Mutating an antibody against nitrogen regulatory protein P-II

The starting design is an antibody Fv, a pair of heavy-chain and light-chain variable domains, modeled against a helical patch on nitrogen regulatory protein P-II from Planctomycetota. All structures here are computed, so every effect on binding is a prediction rather than a measurement.

Target sequence: MKQVVAIIKPYLAEKVLDGLKRAPLEAIHVREVKGYGRQKSYLDQYGENEYSMAFLPKVEIVLWVDDLRVDEIVRKIVEVARTGRMGDGKIFVTSVDSFATIMEMGEQES

Starting design: VH: EVQLVQSGAEVKKPGSSVKVSCKASGYDDFYYTIHWVRQAPGQGLEWIGYIATFSGTAKYAQKFQGRVTLTSDKSTSTAYMELSSLRSEDTAVYYCARNLDFSPAFGVWGQGTTVTVSS VL: DIQMTQSPSSLSASVGDRVTITCRASEHLSDELSWYQQKPGKVPKLLIYNIDELEEGVPSRFSGSGSGTDFTLTISSLQPEDVATYYCQHYYNSLLTFGQGTRLEIK

Predicted complex (target, then binder):
């Protein structure tokens, strides 16, 4: 089991999610976030009202998928989210040490 | 059109190693999973494992764990299977295959590579 | 490890017959079951994936069904070109397993 976190430009989110609609995912979560990348040094110099202007809107997609399918999922996201311009975002892939479906945890028989 | 082209036939002695290549064409780049399957003469299909080319993750069937190594080269769009400590029962046709989008079913197969292990 | 057992191991039938090949899993599994056809001297060809979905270009006389541990490939009206060995394949938890194959011949 792998976790994939994709942080992408908001206007591409619907198309990215459409490309994943048939994906056999364990779960998927989407949220709107604000962040900044390598320009974070300017953040320390901003006043209170200017602080929120330093952050850019992004969409964070968090999903969980079998190891076999990780590279396909990454490819589907990149095909849509890569424009070649600054701010295209990042993908993080991490291993899940343990997971369980909460309803099934009361059904021990092995 | 997506195609998988494998390296040519090999004749090997027991105890040696073989490395079979599988070159992908018609793919964009690196973000595919390549499976390996073998078939001994007159026998069934046997799954060996896969290599995921972005993460570099490989998985192996229990039978092959410790003797097989799956790798890939992004710059050439080529996957490799190396099988060591060869025995006569490793004589088979070795296939590479690519699964369908969002399914583990193998929609595209290489032409096969015959490996003969003889004393 | 999950074992896949096909039945029968070999089969002879006449042109026009309805042919049924069964694949049984050792454990209750996902819907990730596929069927392949391999004609003599040829590479395997995908027929059916996800239990009952027909691959593009596969004749409609082929169908798949099943659930749990029991899965079936059906040929509604056998044709001479259907002489082949048929394999099921199951995926579970990043592992794949083929059945041992069913050899189909024409009487």
């Amino acid at each position: 089991m792998k976790q994939v976190v994709a942080i992408i430009k908001p206007y591409l989110a619907e198309k990215v999610l459409d490309g994943l609609k048939r994906a056999p995912l364990e779960a998927i979560h989407v949220r709107e976030v604000k962040g900044y990348g390598r320009q974070k040094s300017y953040l320390d110099q901003y006043g209170e009202n200017e602080y929120s202007m330093a952050f850019l809107p992004k969409v964070e997609i968090v999903l969980w998928v079998d190891d076999l399918r990780v590279d396909e999922i990454v490819r589907k996201i990149v095909e849509v989210a890569r424009t070649g311009r600054m701010g295209d975002g990042k993908i993080f892939v991490t291993s899940v040490d343990s997971f369980a479906t909460i309803m099934e945890m009361g059904e021990q028989e092995s | 059109e997506v195609q998988l082209v494998q390296s040519g036939a090999e004749v090997k002695k027991p105890g040696s190693s073989v490395k079979v290549s599988c070159k992908a064409s018609g793919y964009d780049d690196f973000y595919y999973t390549i499976h390996w399957v073998r078939q001994a003469p007159g026998q069934g299909l046997e799954w060996i494992g896969y290599i995921a080319t972005f993460s570099g993750t490989a998985k192996y069937a229990q039978k092959f764990q410790g003797r097989v190594t799956l790798t890939s080269d992004k710059s050439t769009s080529t996957a490799y299977m190396e099988l060591s400590s060869l025995r006569s029962e490793d004589t088979a046709v070795y296939y590479c295959a690519r699964n369908l989008d969002f399914s583990p079913a193998f929609g595209v197969w290489g032409q096969g590579t015959t490996v003969t292990v003889s004393s | 490890d999950i074992q896949m057992t096909q039945s029968p191991s070999s089969l002879s039938a006449s042109v026009g017959d309805r042919v049924t090949i069964t694949c049984r899993a050792s454990e209750h599994l996902s819907d990730e079951l596929s069927w392949y056809q391999q004609k003599p001297g040829k590479v395997p060809k995908l027929l059916i994936y996800n239990i009952d979905e027909l691959e593009e270009g596969v004749p409609s006389r082929f169908s798949g069904s099943g659930s749990g541990t029991d899965f079936t490939l059906t040929i509604s009206s056998l044709q001479p070109e259907d002489v082949a060995t048929y394999y099921c394949q199951h995926y579970y938890n990043s592992l794949l397993t083929f059945g041992q194959g069913t050899r189909l011949e024409i009487k």

Residues are numbered sequentially along each chain, without a standard antibody scheme. The target's patch runs from Asp66 to Lys76 and mixes acidic and basic side chains around the hydrophobic Leu68. Heavy-chain Thr33, His35 and Tyr50 and light-chain Tyr91 surround that leucine, while the backbone of heavy-chain residues 53 to 55 hydrogen-bonds to target Asp71. Heavy-chain Phe102 lies between the helical stretch and the target's loop at residues 22 to 24. Salt bridges join heavy-chain Lys59 to target Asp67, heavy-chain Asp101 to target Arg75 and Lys76, and light-chain Glu32 to target Arg69.

Each variant is built on and compared with the working design, the best one so far.

What does heavy-chain A52L, in CDR-H2, do? Prediction: it impairs binding. Ala52 only grazes target Asp71, and with leucine the complex cannot be modeled reliably. A bulky side chain may crowd this spot, though there are no new contacts to confirm it. Alanine stays.

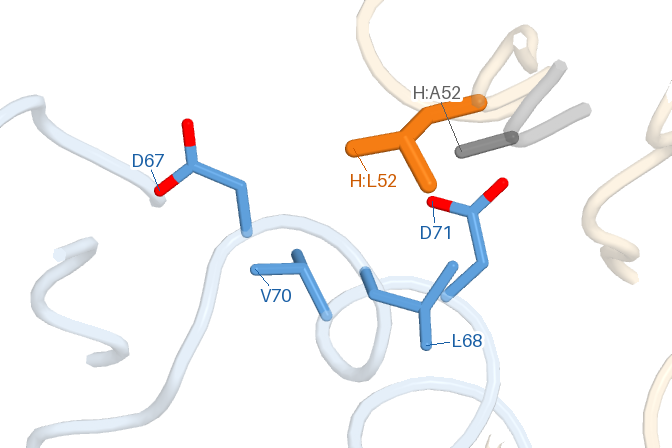
Heavy-chain A52L near target Asp67, Leu68, Val70 and Asp71, with the old side chain in gray, the new one in orange and target residues in blue. These views use one predicted model apiece and draw its polar contacts as dashes; the discussion ignores those that don't recur across predictions.

What about heavy-chain F54P in CDR-H2 together with F102L in CDR-H3? Prediction: the effect is negative. Phe54 rests against target Asp71 and Val74, and Phe102 spans the target's loop and helix. The variant has no dependable bound arrangement. Proline lacks the backbone NH that could donate a hydrogen bond to target Asp71, and leucine offers less surface than phenylalanine, so either could be responsible. Neither is kept.

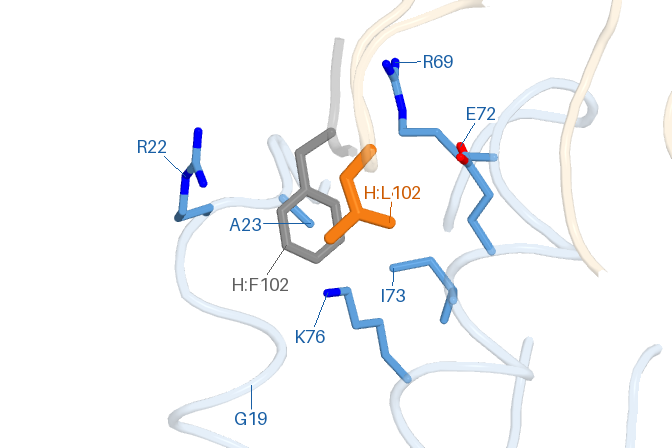
Heavy-chain F102L, with target residues including Arg22, Ala23, Glu72, Ile73 and Lys76.

How does heavy-chain A52T fare? Prediction: binding strengthens. Where alanine hardly reached the target, threonine settles against target Leu68. Heavy-chain Asn99 also gains a hydrogen bond to target Glu72, and heavy-chain Phe102 reaches target Ile73. Threonine seems to fill a small space without the crowding suspected for leucine. It joins the working design.

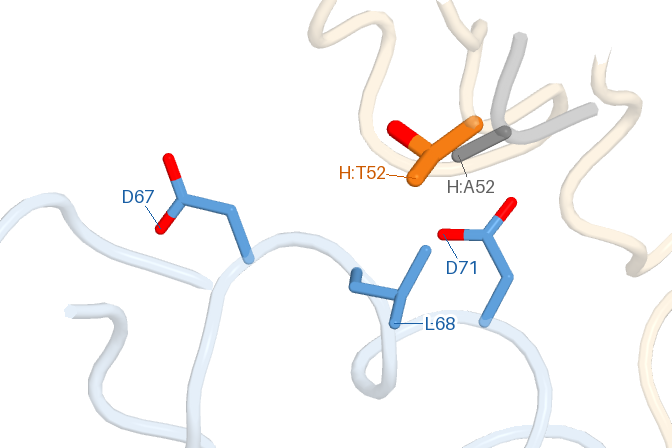
Heavy-chain A52T beside target Asp67, Leu68 and Asp71.

Does heavy-chain S103T, in CDR-H3, make a difference? Prediction: binding is essentially unchanged. Both serine and threonine just brush target Arg69. Elsewhere, heavy-chain Thr33 gains hydrogen bonds to target Glu72 while heavy-chain Asn99 and Tyr50 lose theirs to the target, a trade that may even out. Serine remains.

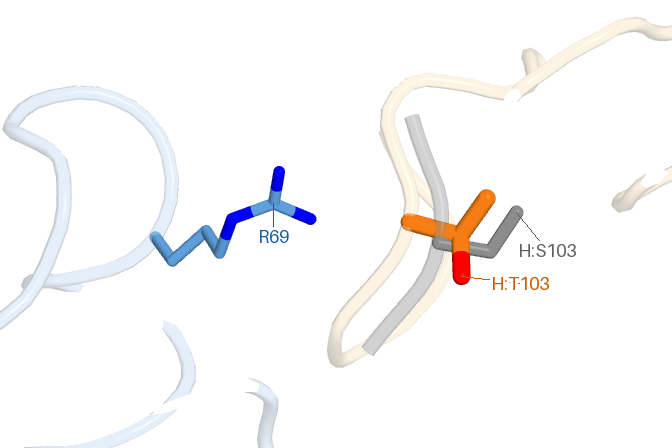
Heavy-chain S103T next to target Arg69.

What happens with heavy-chain D101E in CDR-H3 plus light-chain S94D in CDR-L3? Prediction: the pair improves binding. Asp101 bridged target Arg75 and Lys76 but sat near the like-charged target Glu72. The longer Glu101 keeps the Lys76 salt bridge without that close approach. Light-chain Ser94 had no lasting contact, whereas Asp94 hydrogen-bonds to the backbone of target Asp67 and Leu68, despite the negative charges of target Asp66 and Asp67 nearby. Less repulsion at one site or new hydrogen bonds at the other could explain the gain. Both are carried forward.

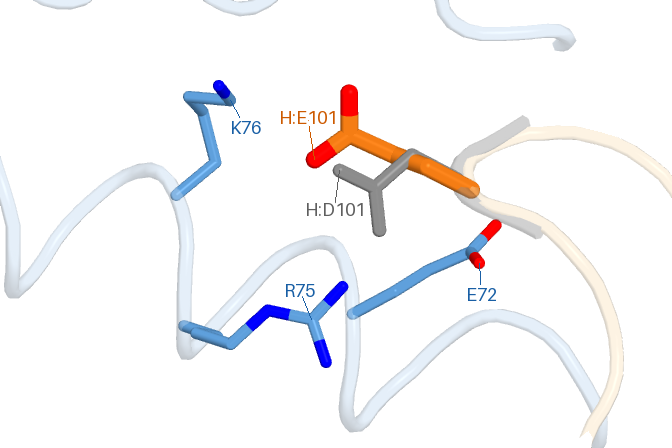
Heavy-chain D101E with target Glu72, Arg75 and Lys76.

What comes of combining heavy-chain E101W and S103E? Prediction: binding weakens sharply. Trp101 leans against target Glu72 and Lys76 but cannot form the salt bridge that glutamate made. Glu103 brings a negative charge to the fringe of target Glu72, where serine had skimmed target Arg69. Both changes plausibly spoil the charge match, and their shares cannot be separated. The pair is dropped.

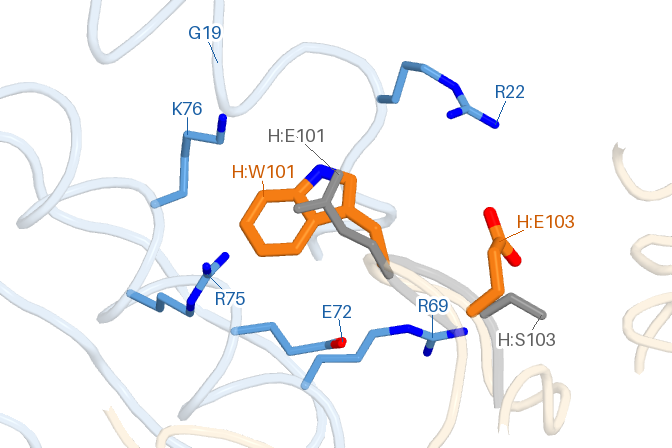
Heavy-chain E101W and S103E, with target residues including Arg69, Glu72, Arg75 and Lys76.

How do heavy-chain T33A in CDR-H1 and T53H in CDR-H2 perform together? Prediction: the effect is positive. Ala33 gives up threonine's hydrogen bond to the backbone of target Leu68, and His53 keeps the existing backbone hydrogen bond to target Asp71. The gains appear elsewhere in the heavy chain: Asp28 forms a salt bridge with target Arg75, Tyr31 moves its backbone hydrogen bond from that arginine to target Glu72, and Arg98 no longer sits near the arginine's positive charge. This suggests that the loops settle into a better fit, though neither mutation can be credited alone. The working design takes both.

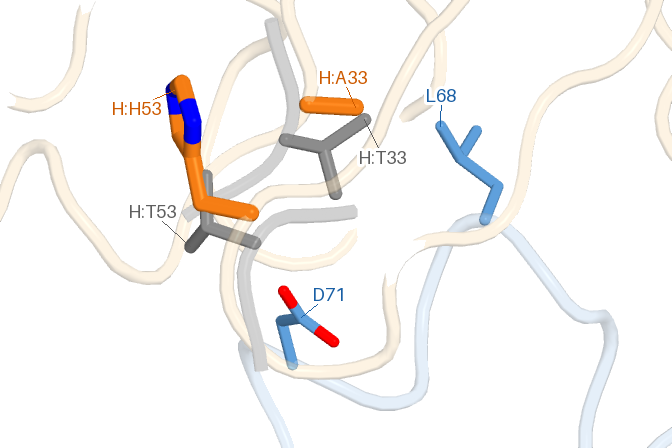
Heavy-chain T33A and T53H with target Leu68 and Asp71.

What if heavy-chain T52A now restores the original alanine? Prediction: binding weakens. In the current working design Thr52 presses against target Asp71, which alanine can scarcely reach. This reversal supports the idea that threonine's extra bulk is useful, even after its neighbor has changed. Threonine stays.

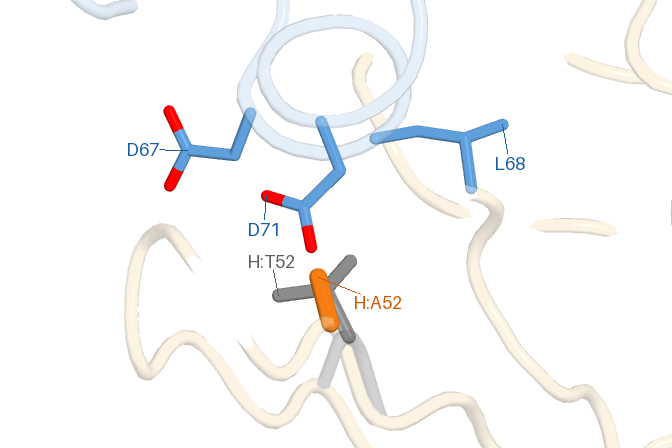
Heavy-chain T52A near target Asp67, Leu68 and Asp71.

What is the effect of heavy-chain K59R, in CDR-H2? Prediction: it is neutral. Arginine preserves the salt bridge to target Asp67, although it loses lysine's close packing there. Either positive side chain appears to serve, and lysine is retained.

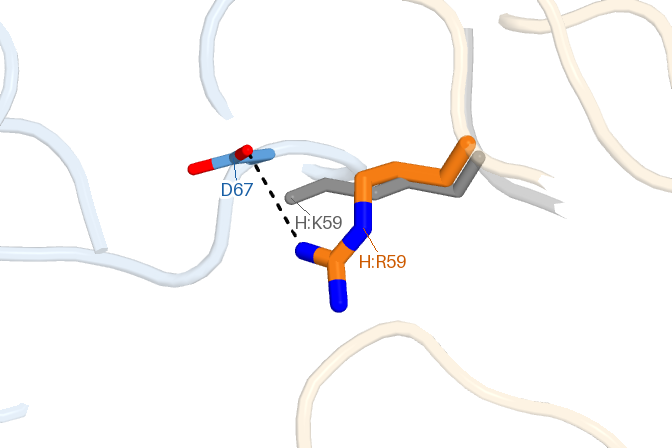
Heavy-chain K59R with target Asp67.

Does light-chain I51V, in CDR-L2, matter? Prediction: binding stays about the same. Neither residue makes sustained contact with the target, so removing a methyl group probably goes unnoticed at the interface. Isoleucine remains.

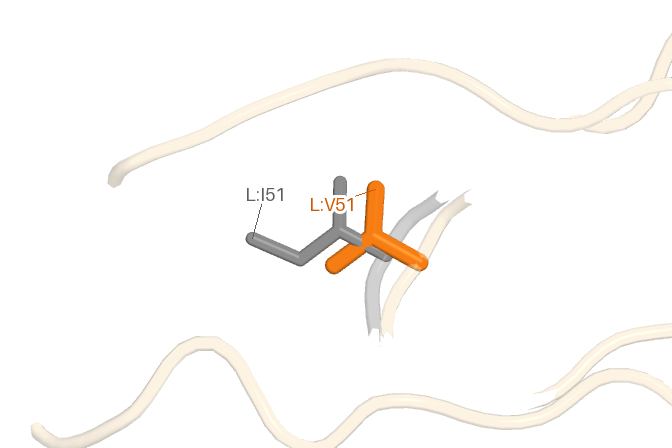
Light-chain I51V, with no target residue close enough to be drawn.

Where does heavy-chain Y50L, in CDR-H2, lead? Prediction: it impairs binding. Tyr50 both lies against target Leu68 and hydrogen-bonds to its backbone, while leucine makes only glancing contact. Heavy-chain His35 also loses its hold on target Leu68, and light-chain Tyr91 its contact with target Arg69. Being hydrophobic is apparently not enough to replace the ring. The mutation is discarded.

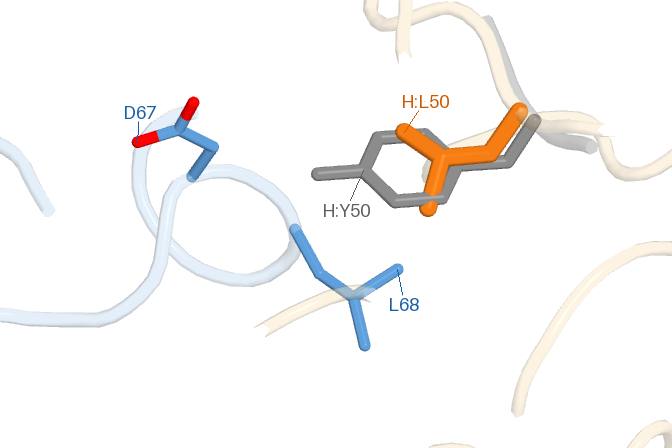
Heavy-chain Y50L beside target Asp67 and Leu68.

How about heavy-chain F102V with light-chain Y91F in CDR-L3? Prediction: the effect is strongly negative. Phe102 touched target Ala23, Pro24, Glu72, Ile73 and Lys76 and made backbone hydrogen bonds to the helical stretch, but valine keeps none of this. Light-chain Phe91 still meets target Leu68, yet lacks the hydroxyl that bonded to target Asp66. The lost reach at heavy-chain position 102 looks like the larger change, although this variant cannot establish that. Both original residues stay.

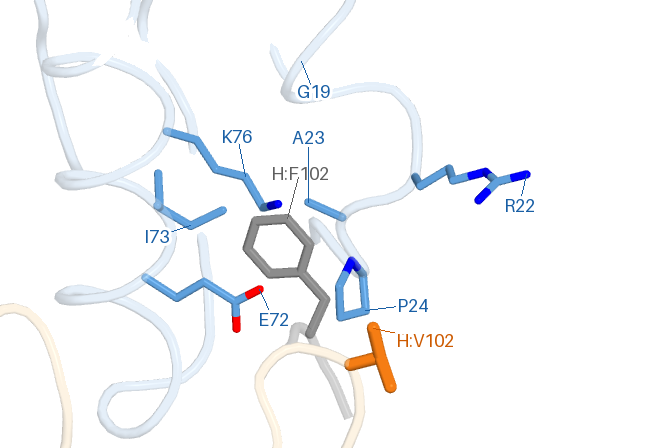
Heavy-chain F102V, with target residues including Ala23, Pro24, Glu72, Ile73 and Lys76.

What does heavy-chain Y50F do? Prediction: binding holds roughly steady. Phenylalanine loses the hydrogen bond to the backbone of target Leu68, but it still covers that residue and also touches target Asp67. Together with the leucine variant, this suggests that the aromatic ring matters more than the hydroxyl. The working design keeps tyrosine.

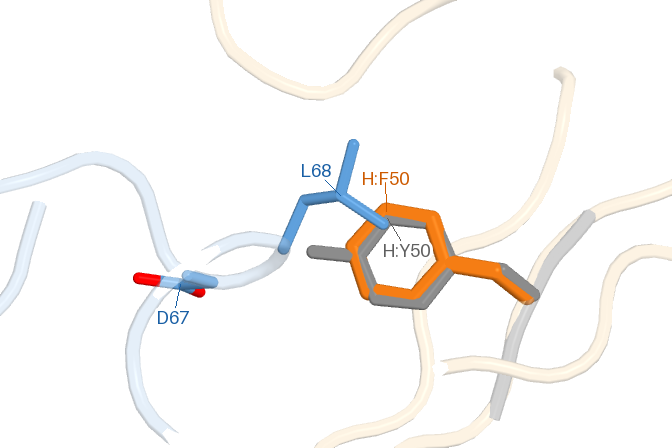
Heavy-chain Y50F beside target Asp67 and Leu68.

What follows from pairing heavy-chain T52D and E101N? Prediction: binding is severely impaired. Thr52 sat against target Asp71, and in this working design Glu101 bridges both target Arg75 and Lys76. The variant yields no trustworthy placement, so any explanation rests on chemistry alone. Asp52 would put one negative charge beside another, and neutral Asn101 cannot form salt bridges. Neither is adopted.

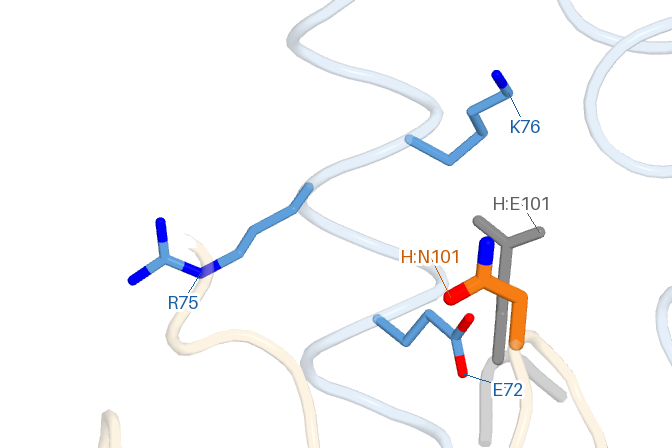
Heavy-chain E101N with target Glu72, Arg75 and Lys76.

How do heavy-chain Y31T in CDR-H1 and F54L in CDR-H2 affect the complex? Prediction: they weaken binding. Tyr31 lay across target Asp71, Val74 and Arg75, whereas threonine touches target Glu72 and Arg75 and loses the backbone hydrogen bond. Leu54 retains its contacts with target Asp71 but no longer reaches target Val74. Heavy-chain Asp28 also loses its salt bridge. Uncovering the target's hydrophobic valine may be part of the cost, though neither mutation is tested alone. Both rings stay.

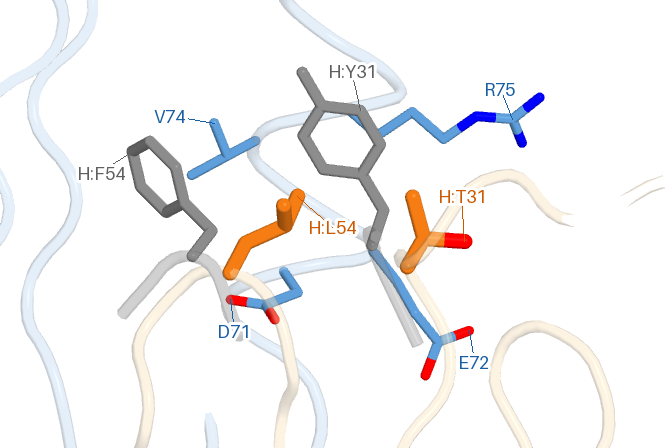
Heavy-chain Y31T and F54L with target Asp71, Glu72, Val74 and Arg75.

What results from heavy-chain T52V alongside light-chain D94N? Prediction: a large negative effect. Val52 keeps contact with target Asp71 and adds target Leu68. Light-chain Asn94 preserves the hydrogen bonds to the target's backbone and removes a like-charge clash, although it no longer touches target Asp66. These modest changes do not explain so large a loss, and either mutation could be behind it. The pair is set aside.

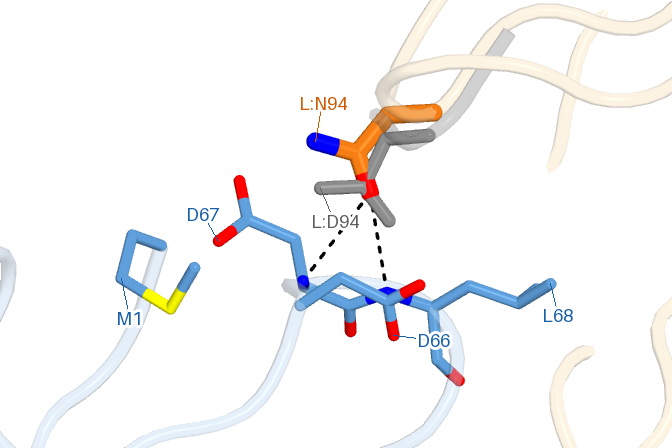
Light-chain D94N near target Met1, Asp66, Asp67 and Leu68.

The best design overall carries heavy-chain T33A, A52T, T53H and D101E and light-chain S94D. It is predicted to bind much better than the starting design, though confidence in its modeled interface is only moderate.

Final design: VH: EVQLVQSGAEVKKPGSSVKVSCKASGYDDFYYAIHWVRQAPGQGLEWIGYITHFSGTAKYAQKFQGRVTLTSDKSTSTAYMELSSLRSEDTAVYYCARNLEFSPAFGVWGQGTTVTVSS VL: DIQMTQSPSSLSASVGDRVTITCRASEHLSDELSWYQQKPGKVPKLLIYNIDELEEGVPSRFSGSGSGTDFTLTISSLQPEDVATYYCQHYYNDLLTFGQGTRLEIK

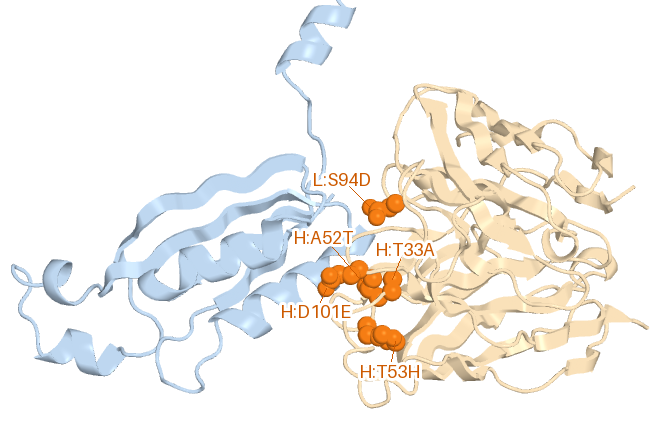
The final complex, with the target in pale blue, the antibody in pale orange and side chains that differ from the start as orange spheres.

For this target, the predictions favor aromatic rings over the hydrophobic spots. Tyrosine or phenylalanine at heavy-chain position 50 covers target Leu68, supported by heavy-chain His35 and light-chain Tyr91. Heavy-chain Tyr31 and Phe54 cover target Val74, and heavy-chain Phe102 fits between the target's helix and loop. Threonine is the preferred residue at heavy-chain position 52, beside the backbone of residues 53 to 55 that holds target Asp71.

Around these, the models favor matched charges: heavy-chain Asp28 and Glu101 facing target Arg75 and Lys76, light-chain Glu32 facing target Arg69, and lysine or arginine at heavy-chain position 59 facing target Asp67. Light-chain Asp94 is worth keeping despite its acidic neighbors, perhaps for its hydrogen bonds to the target's backbone, though asparagine makes those too.

The predictions argue against leucine at heavy-chain positions 50 and 52, and against going back to alanine at 52. With less certainty, because the evidence comes from paired mutations, they also discourage shrinking the other rings, placing proline or aspartate beside target Asp71, and removing the negative charge at heavy-chain position 101.